Binding a helical surface of a carboxymuconolactone decarboxylase family protein

The binder covers a mostly helical surface on a carboxymuconolactone decarboxylase family protein from Alphaproteobacteria, where a hydrophobic patch lies beside several acidic side chains. All structures and binding effects described here are computed predictions, not laboratory observations.

Target sequence: MTDYSQQGLELRRQMFGKAGADDHIANASEFMQPVQDLVTRVCFGEIWQRPHLDLKMRSMLTLAMLVAQGRTHEIRIHTRGALANGATKEELKELFLHSFPYIGLPLMIDGILACEDEIRKVEAGQAIGDLHEGDHG

Starting minibinder, 73 residues: SSKEELGRKVFKEVMAIEDLKEAVAVLADYARNNAPPAVRDFSPRKLAAAINFFKELPPESAERVFLKDFAGV

Computed backbone of the complex, before any changes:
């Protein structure tokens, strides 16, 4: 029997560490707990577990959509997830450079700098940073 | 147009400045008075990143991108 909540929690831990999984869920307000449950169970427990796209590809696709929306906070979160899923620093740089012809300079610059910031934190051994209660993967 | 000519002049000036910090200052001054909202208030760090990106392109390509995105031409 598939436990989508447990499966999703395990993936959140792999991608974001305890801070971005267990601690984030525990720190969410009572009002926000259903959102955390939905994110864990449906997003990471079901959708991210689907066949044909591996986790690295899903992380790269997620970042491409986020940069097009200017969602720099979520870019920082998913850069860490992408590294955990096997994306290299060089592949991530190319993702943002590739986005330029389609989204323009301001969005690309915002995104690549957010990505670089998180890479530096990972290289320094820092856990994922301050998360907002509404954050999801 | 005079907007386009100013943009070309500033771009050439910025790209010729060896000290990145000085190039950023010149670009920041231009952007505050001339640039579309999306880039007008770029931080020094974002301006530096933009200048470095322009340096990775062929000069004519970089100028075209600058005119479109910073000069609004």
């Amino acid at each position: 029997m598939t436990d989508y909540s447990q499966q999703g929690l395990e993936l959140r831990r792999q991608m974001f560490g305890k801070a971005g999984a267990d601690d984030h869920i525990a720190n969410a307000s009572e009002f926000m707990q259903p959102v955390q449950d939905l994110v864990t169970r449906v997003c990471f427990g079901e959708i991210w577990q689907r066949p044909h796209l591996d986790l690295k590809m899903r992380s790269m696709l997620t970042l491409a959509m986020l940069v097009a929306q200017g969602r720099t906070h979520e870019i920082r979160i998913h850069t860490r997830g992408a590294l955990a899923n096997g994306a290299t620093k060089e592949e991530l740089k190319e993702l943002f450079l590739h986005s330029f012809p389609y989204i323009g300079l301001p969005l690309m610059i915002d995104g690549i700098l957010a990505c670089e910031d998180e890479i530096r934190k990972v290289e320094a051994g820092q856990a994922i940073g301050d998360l907002h209660e509404g954050d999801h993967g | 147009s005079s907007k386009e000519e100013l943009g070309r002049k500033v771009f050439k000036e910025v790209m010729a400045i060896e000290d990145l910090k000085e190039a950023v200052a010149v670009l920041a001054d231009y952007a505050r008075n001339n640039a579309p909202p999306a880039v007008r208030d770029f931080s020094p760090r974002k301006l530096a990143a933009a200048i470095n990106f322009f340096k990775e392109l062929p000069p004519e390509s970089a100028e075209r991108v600058f005119l479109k995105d910073f000069a609004g031409v």

At the start, binder loop residues A38, V39 and F42 gather around target P106. The binder's third helix contributes R45 and K46 near the acidic residues, and A49, F53 and F54 on the hydrophobic patch. Its fourth helix adds V65, D69 and F70. Each step mutates the parent sequence, the best design so far, and is compared with it.

Step 1. A49F enlarges a third-helix alanine that rests against target I109 and L113. The mutation is predicted to boost binding and is carried forward. The ring keeps those partners and reaches M108 and I112, probably covering hydrophobic surface that a methyl group leaves open. Elsewhere, binder V65 meets target L105, while binder D69 touches target P106 and forms a hydrogen bond to the L105 backbone.

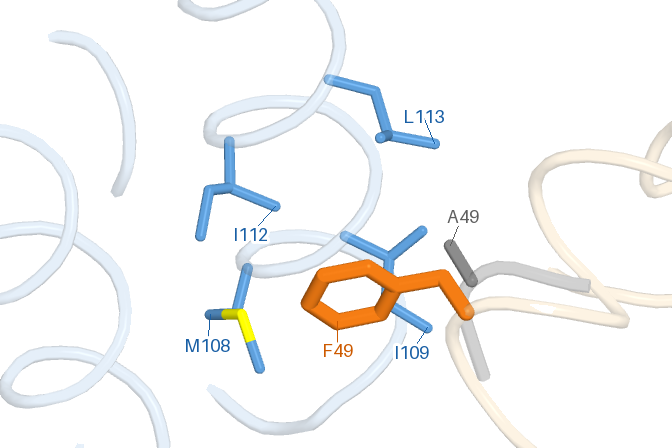
A49F, with the old side chain in gray, the new one in orange, and target M108, I109, I112 and L113 in blue. The close-ups each come from a single predicted structure, whose polar contacts are dashed; the text counts only contacts that most of the models share.

Step 2. R45W replaces a third-helix arginine that lies on target L113 and forms salt bridges with E116 and D117, close to the like-charged R120. The variant scores far below the parent sequence and is dropped. No reliable bound arrangement emerges. Tryptophan cannot form salt bridges, and their loss likely outweighs any relief from repulsion.

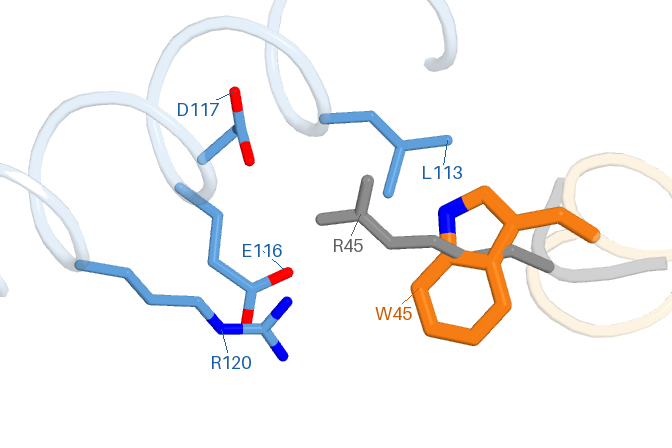
R45W beside target L113, E116, D117 and R120.

Step 3. F49M changes the ring lying on target M108, I109, I112 and L113, while D69L replaces the aspartate that touches target L105 and P106 and bonds to the L105 backbone. Together they are expected to reduce affinity sharply, and neither is kept. The binder cannot be placed with confidence. Losing the flat ring, the hydrogen bond or both could be responsible.

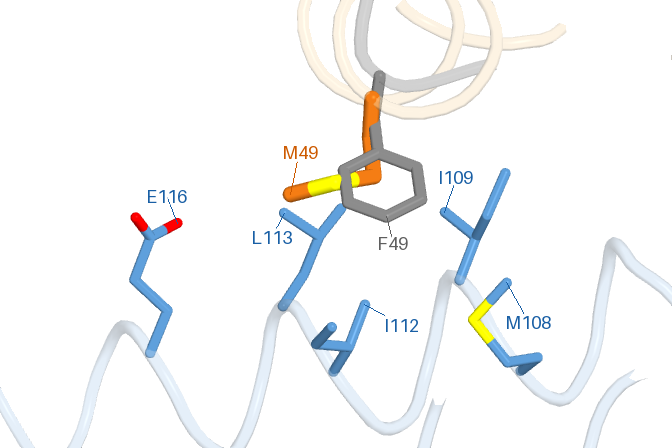
F49M with target M108, I109, I112, L113 and E116.

Step 4. F70W enlarges a fourth-helix ring that only grazes target L105. Predicted binding is essentially unchanged, so F70 stays. Tryptophan sits more fully against L105, but binder A38 leaves target P106, binder F53 leaves target L97, and the hydrogen bond from binder D69 disappears. The gain and the losses may cancel.

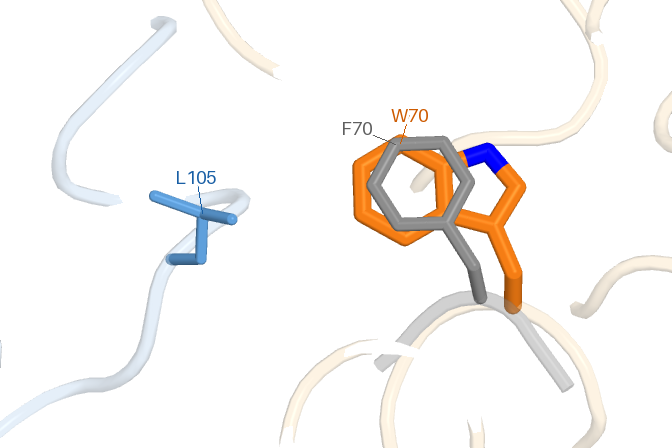
F70W next to target L105.

Step 5. F54Y adds a hydroxyl to a third-helix ring in contact with target L105. This is predicted to diminish binding and is set aside. Tyrosine still meets L105, but binder V65 no longer does, binder D69 loses its hydrogen bond, and binder F53 parts from target L97. Accommodating the hydroxyl may shift the neighboring side chains.

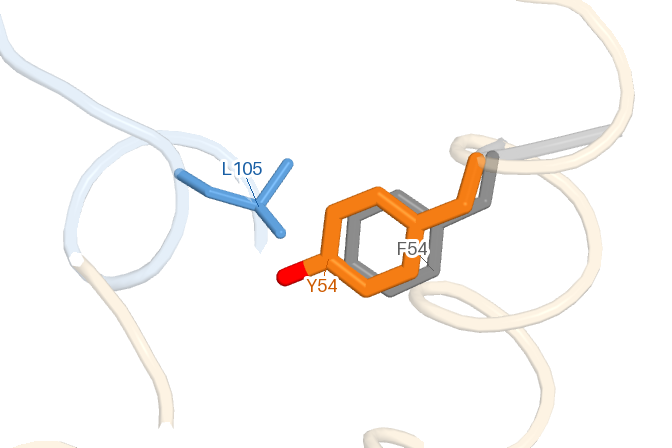
F54Y next to target L105.

Step 6. F49I puts a branched aliphatic side chain in place of the ring covering target M108, I109, I112 and L113. Expected affinity falls steeply, and F49 remains. The modelled complex is too uncertain to assign contacts. Isoleucine branches right beside the backbone and may crowd a space that accepts either alanine or phenylalanine.

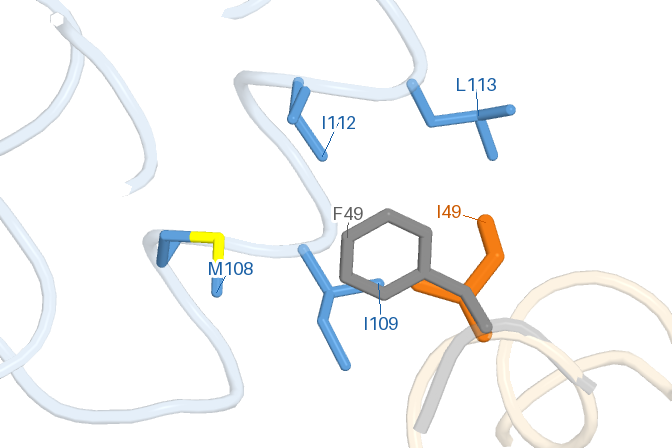
F49I among target M108, I109, I112 and L113.

Step 7. D69Y replaces the fourth-helix aspartate that contacts target L105 and P106 and hydrogen bonds to the L105 backbone. It is predicted to boost binding greatly and enters the parent sequence. Tyrosine lies across target G104, L105 and P106, where a loop runs into a helix, without that hydrogen bond. Binder V39, F42 and V65 lose touch with target P106, I109 and L105, respectively. The ring plausibly repays these losses because glycine and proline offer it a close-fitting surface, with no charged group to strip of water.

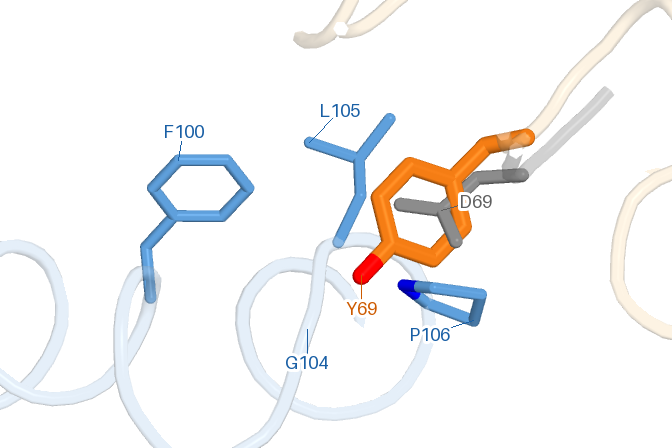
D69Y with target F100, G104, L105 and P106.

Step 8. V39A trims a loop residue that now only brushes target P106, and F53L replaces a third-helix ring spanning target L97, F100, L105 and M108. The pair scores below the parent sequence and is discarded. A39 has no lasting contact, L53 merely skims L105 and M108, and binder K46 leaves target L113. Poorer coverage at position 53 seems the likelier cause, although the mutations are not tested separately.

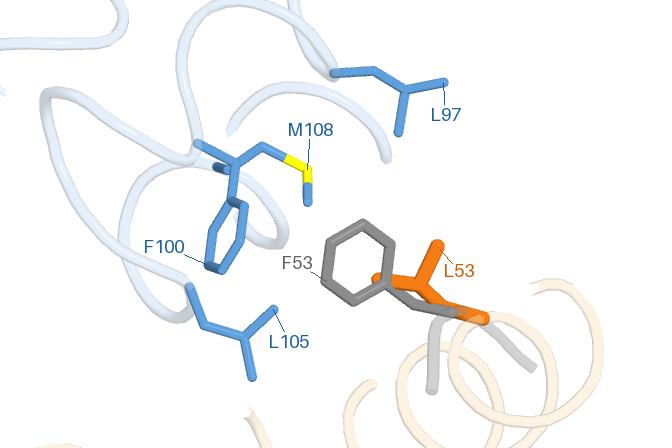
F53L facing target L97, F100, L105 and M108.

Step 9. F49A removes the ring now touching target M108, I109 and I112, while P58T alters a loop proline with no persistent target contact. The combination is expected to enhance affinity, and both mutations are kept. A49 meets target I109 and L113, and T58 stays off the interface. Binder E56 gains a salt bridge to target K93, and binder Y69 gains contact with target F100 and a hydrogen bond to the L105 backbone. Binder A38 and F54 release target P106 and L105, respectively. The binder appears to settle differently, which may explain the contrast with step 1, but neither mutation can be credited alone.

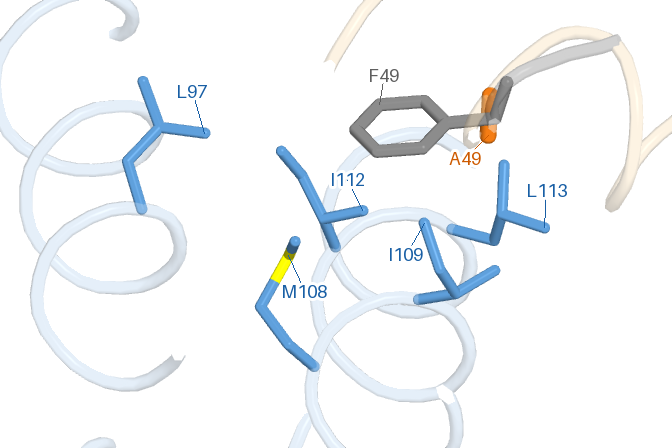
F49A with target L97, M108, I109, I112 and L113.

Step 10. K46V shortens a third-helix lysine that lies along target I109 and pairs with D110. A large loss of binding is predicted, so lysine stays. Valine retains the I109 contact but has no salt bridge. This suggests that the charge pair matters, though valine's weaker preference for helices may contribute.

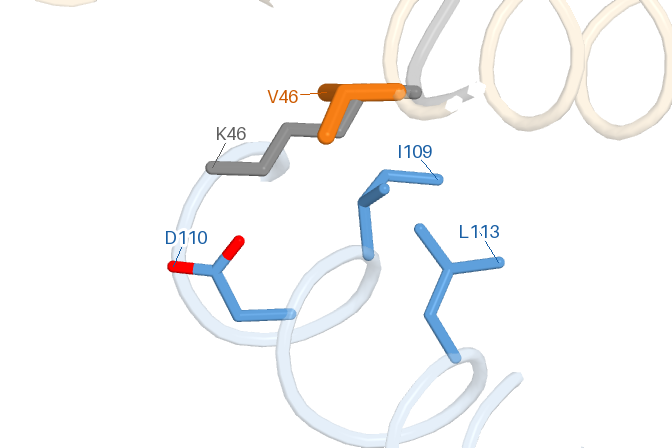
K46V near target I109, D110 and L113.

Step 11. F42L changes a loop ring resting on target P106, and E56K reverses the charge of the third-helix glutamate paired with target K93. These mutations are predicted to diminish binding and are not retained. L42 loses steady contact, while K56 touches target L97 but brings its positive charge near K93. Binder F54 regains target L105, which apparently cannot offset the repulsion, the lost proline contact or both.

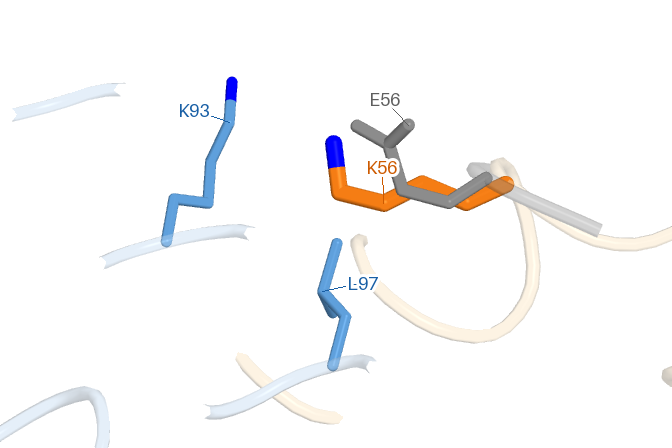
E56K beside target K93 and L97.

Step 12. F53T substitutes a small polar residue for the ring on target L97, F100, L105 and M108. It scores below the parent sequence, which keeps F53. Threonine reaches only M108, although binder E56 now also nestles against target K93. As in step 8, a smaller side chain probably leaves too much of the hydrophobic patch uncovered.

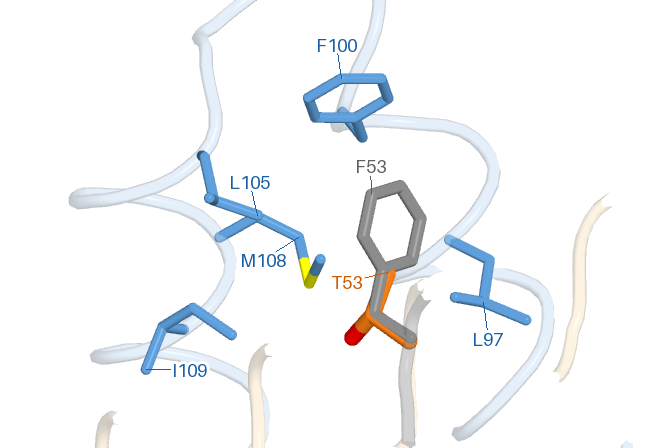
F53T with target L97, F100, L105, M108 and I109.

Step 13. R45E reverses the charge of the arginine that contacts target L113, E116 and D117, and A49V enlarges the alanine against target I109 and L113. The pair is expected to reduce affinity greatly and is dropped. E45 still touches L113 but forms no salt bridges, and V49 keeps only I109. An acid facing acids and a branched residue at position 49 are both plausible causes, echoing steps 2 and 6.

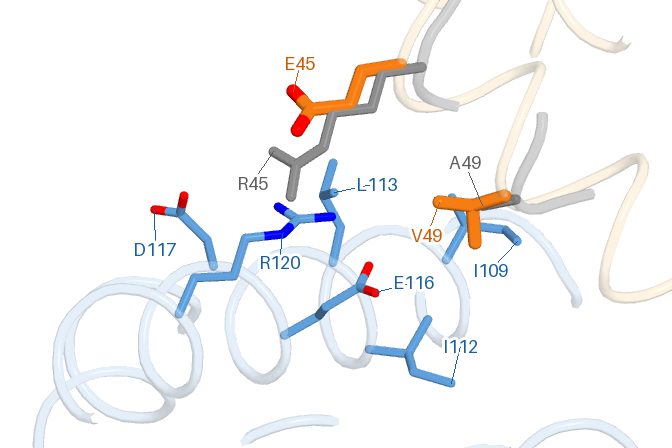
R45E and A49V with target I109, I112, L113, E116, D117 and R120.

Step 14. E56Q neutralizes the partner of target K93, while Y69L replaces the tyrosine that covers target F100, G104, L105 and P106 and bonds to the L105 backbone. The result scores far below the parent sequence, and neither mutation is kept. Q56 makes only glancing contact with target K93 and L97. L69 holds F100 and L105 but loses G104, P106 and the hydrogen bond. Both sets of losses may contribute.

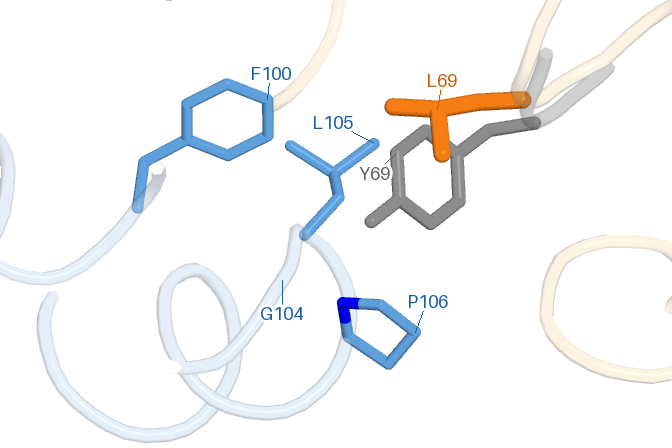
Y69L with target F100, G104, L105 and P106.

Step 15. Y69S changes that tyrosine alone, taking its ring away from target F100, G104, L105 and P106. This is predicted to diminish binding severely, so Y69 remains. Serine just brushes L105 and makes no backbone hydrogen bond. A hydroxyl seems of little use here without a ring to cover the surface and extend its reach.

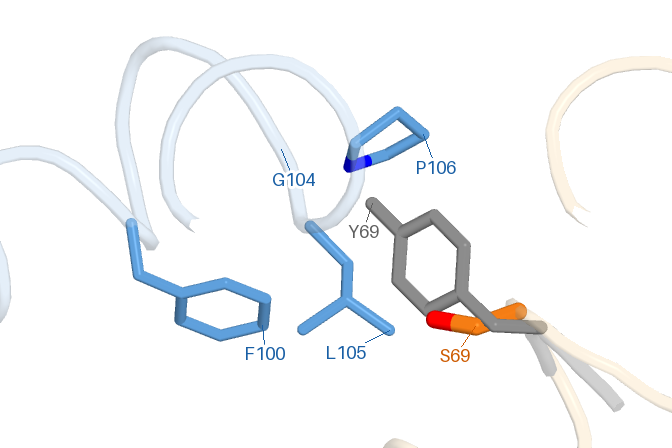
Y69S beside target F100, G104, L105 and P106.

Step 16. V65I adds a carbon to a fourth-helix valine touching target F100. The variant scores about level with the parent sequence, and valine is retained. Isoleucine contacts the same ring and finds no new partner, which probably explains why it makes so little difference.

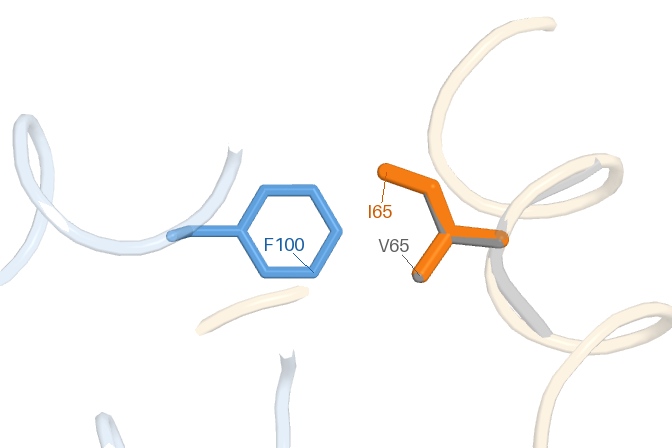
V65I next to target F100.

Step 17. F53K puts lysine in place of the ring seated among target L97, F100, L105 and M108. It is expected to reduce affinity drastically and is discarded. The binder's position on the target becomes uncertain, so new contacts cannot be described. A likely reason is the cost of burying a charge among nonpolar side chains, added to the loss of the ring.

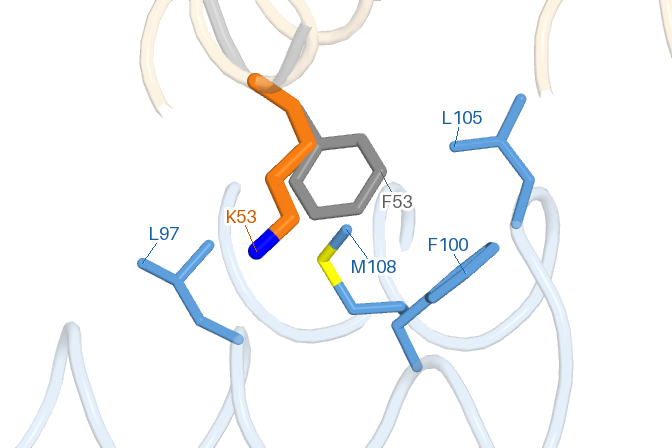
F53K overlaid on the parent's pose, with target L97, F100, L105 and M108.

The best design overall comes from step 9. It scores far above the starting binder and has a confidently predicted interface. Because position 49 returns to alanine, it differs from the start only by P58T and D69Y.

Final sequence: SSKEELGRKVFKEVMAIEDLKEAVAVLADYARNNAPPAVRDFSPRKLAAAINFFKELTPESAERVFLKYFAGV

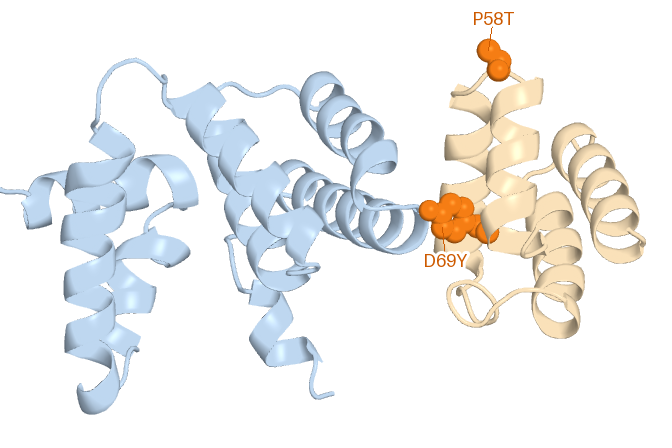
The final complex, with the target in pale blue, the binder in pale orange, and side chains that differ from the start as orange spheres.

Against this target, the predictions favor aromatic rings on the hydrophobic patch and complementary charges around it. Binder position 69 does best with tyrosine, which covers target F100 and G104 to P106 and bonds to the backbone. Position 53 favors phenylalanine against target L97, F100, L105 and M108. Binder R45 and K46 supply positive charges for target E116, D117 and D110. Binder E56 opposite target K93 and binder F42 on target P106 also look useful, though they are only mutated alongside other residues.

Binder position 49 appears to depend on context: phenylalanine helps in the starting design, while alanine serves in the one carrying T58 and Y69. Modest enlargement at 65 or 70 brings no clear predicted gain. The predictions argue against side chains that branch next to the backbone at 49, smaller or charged residues at 53, an added hydroxyl at 54, removing the ring at 69, and giving up the positive charge at 45 or 46.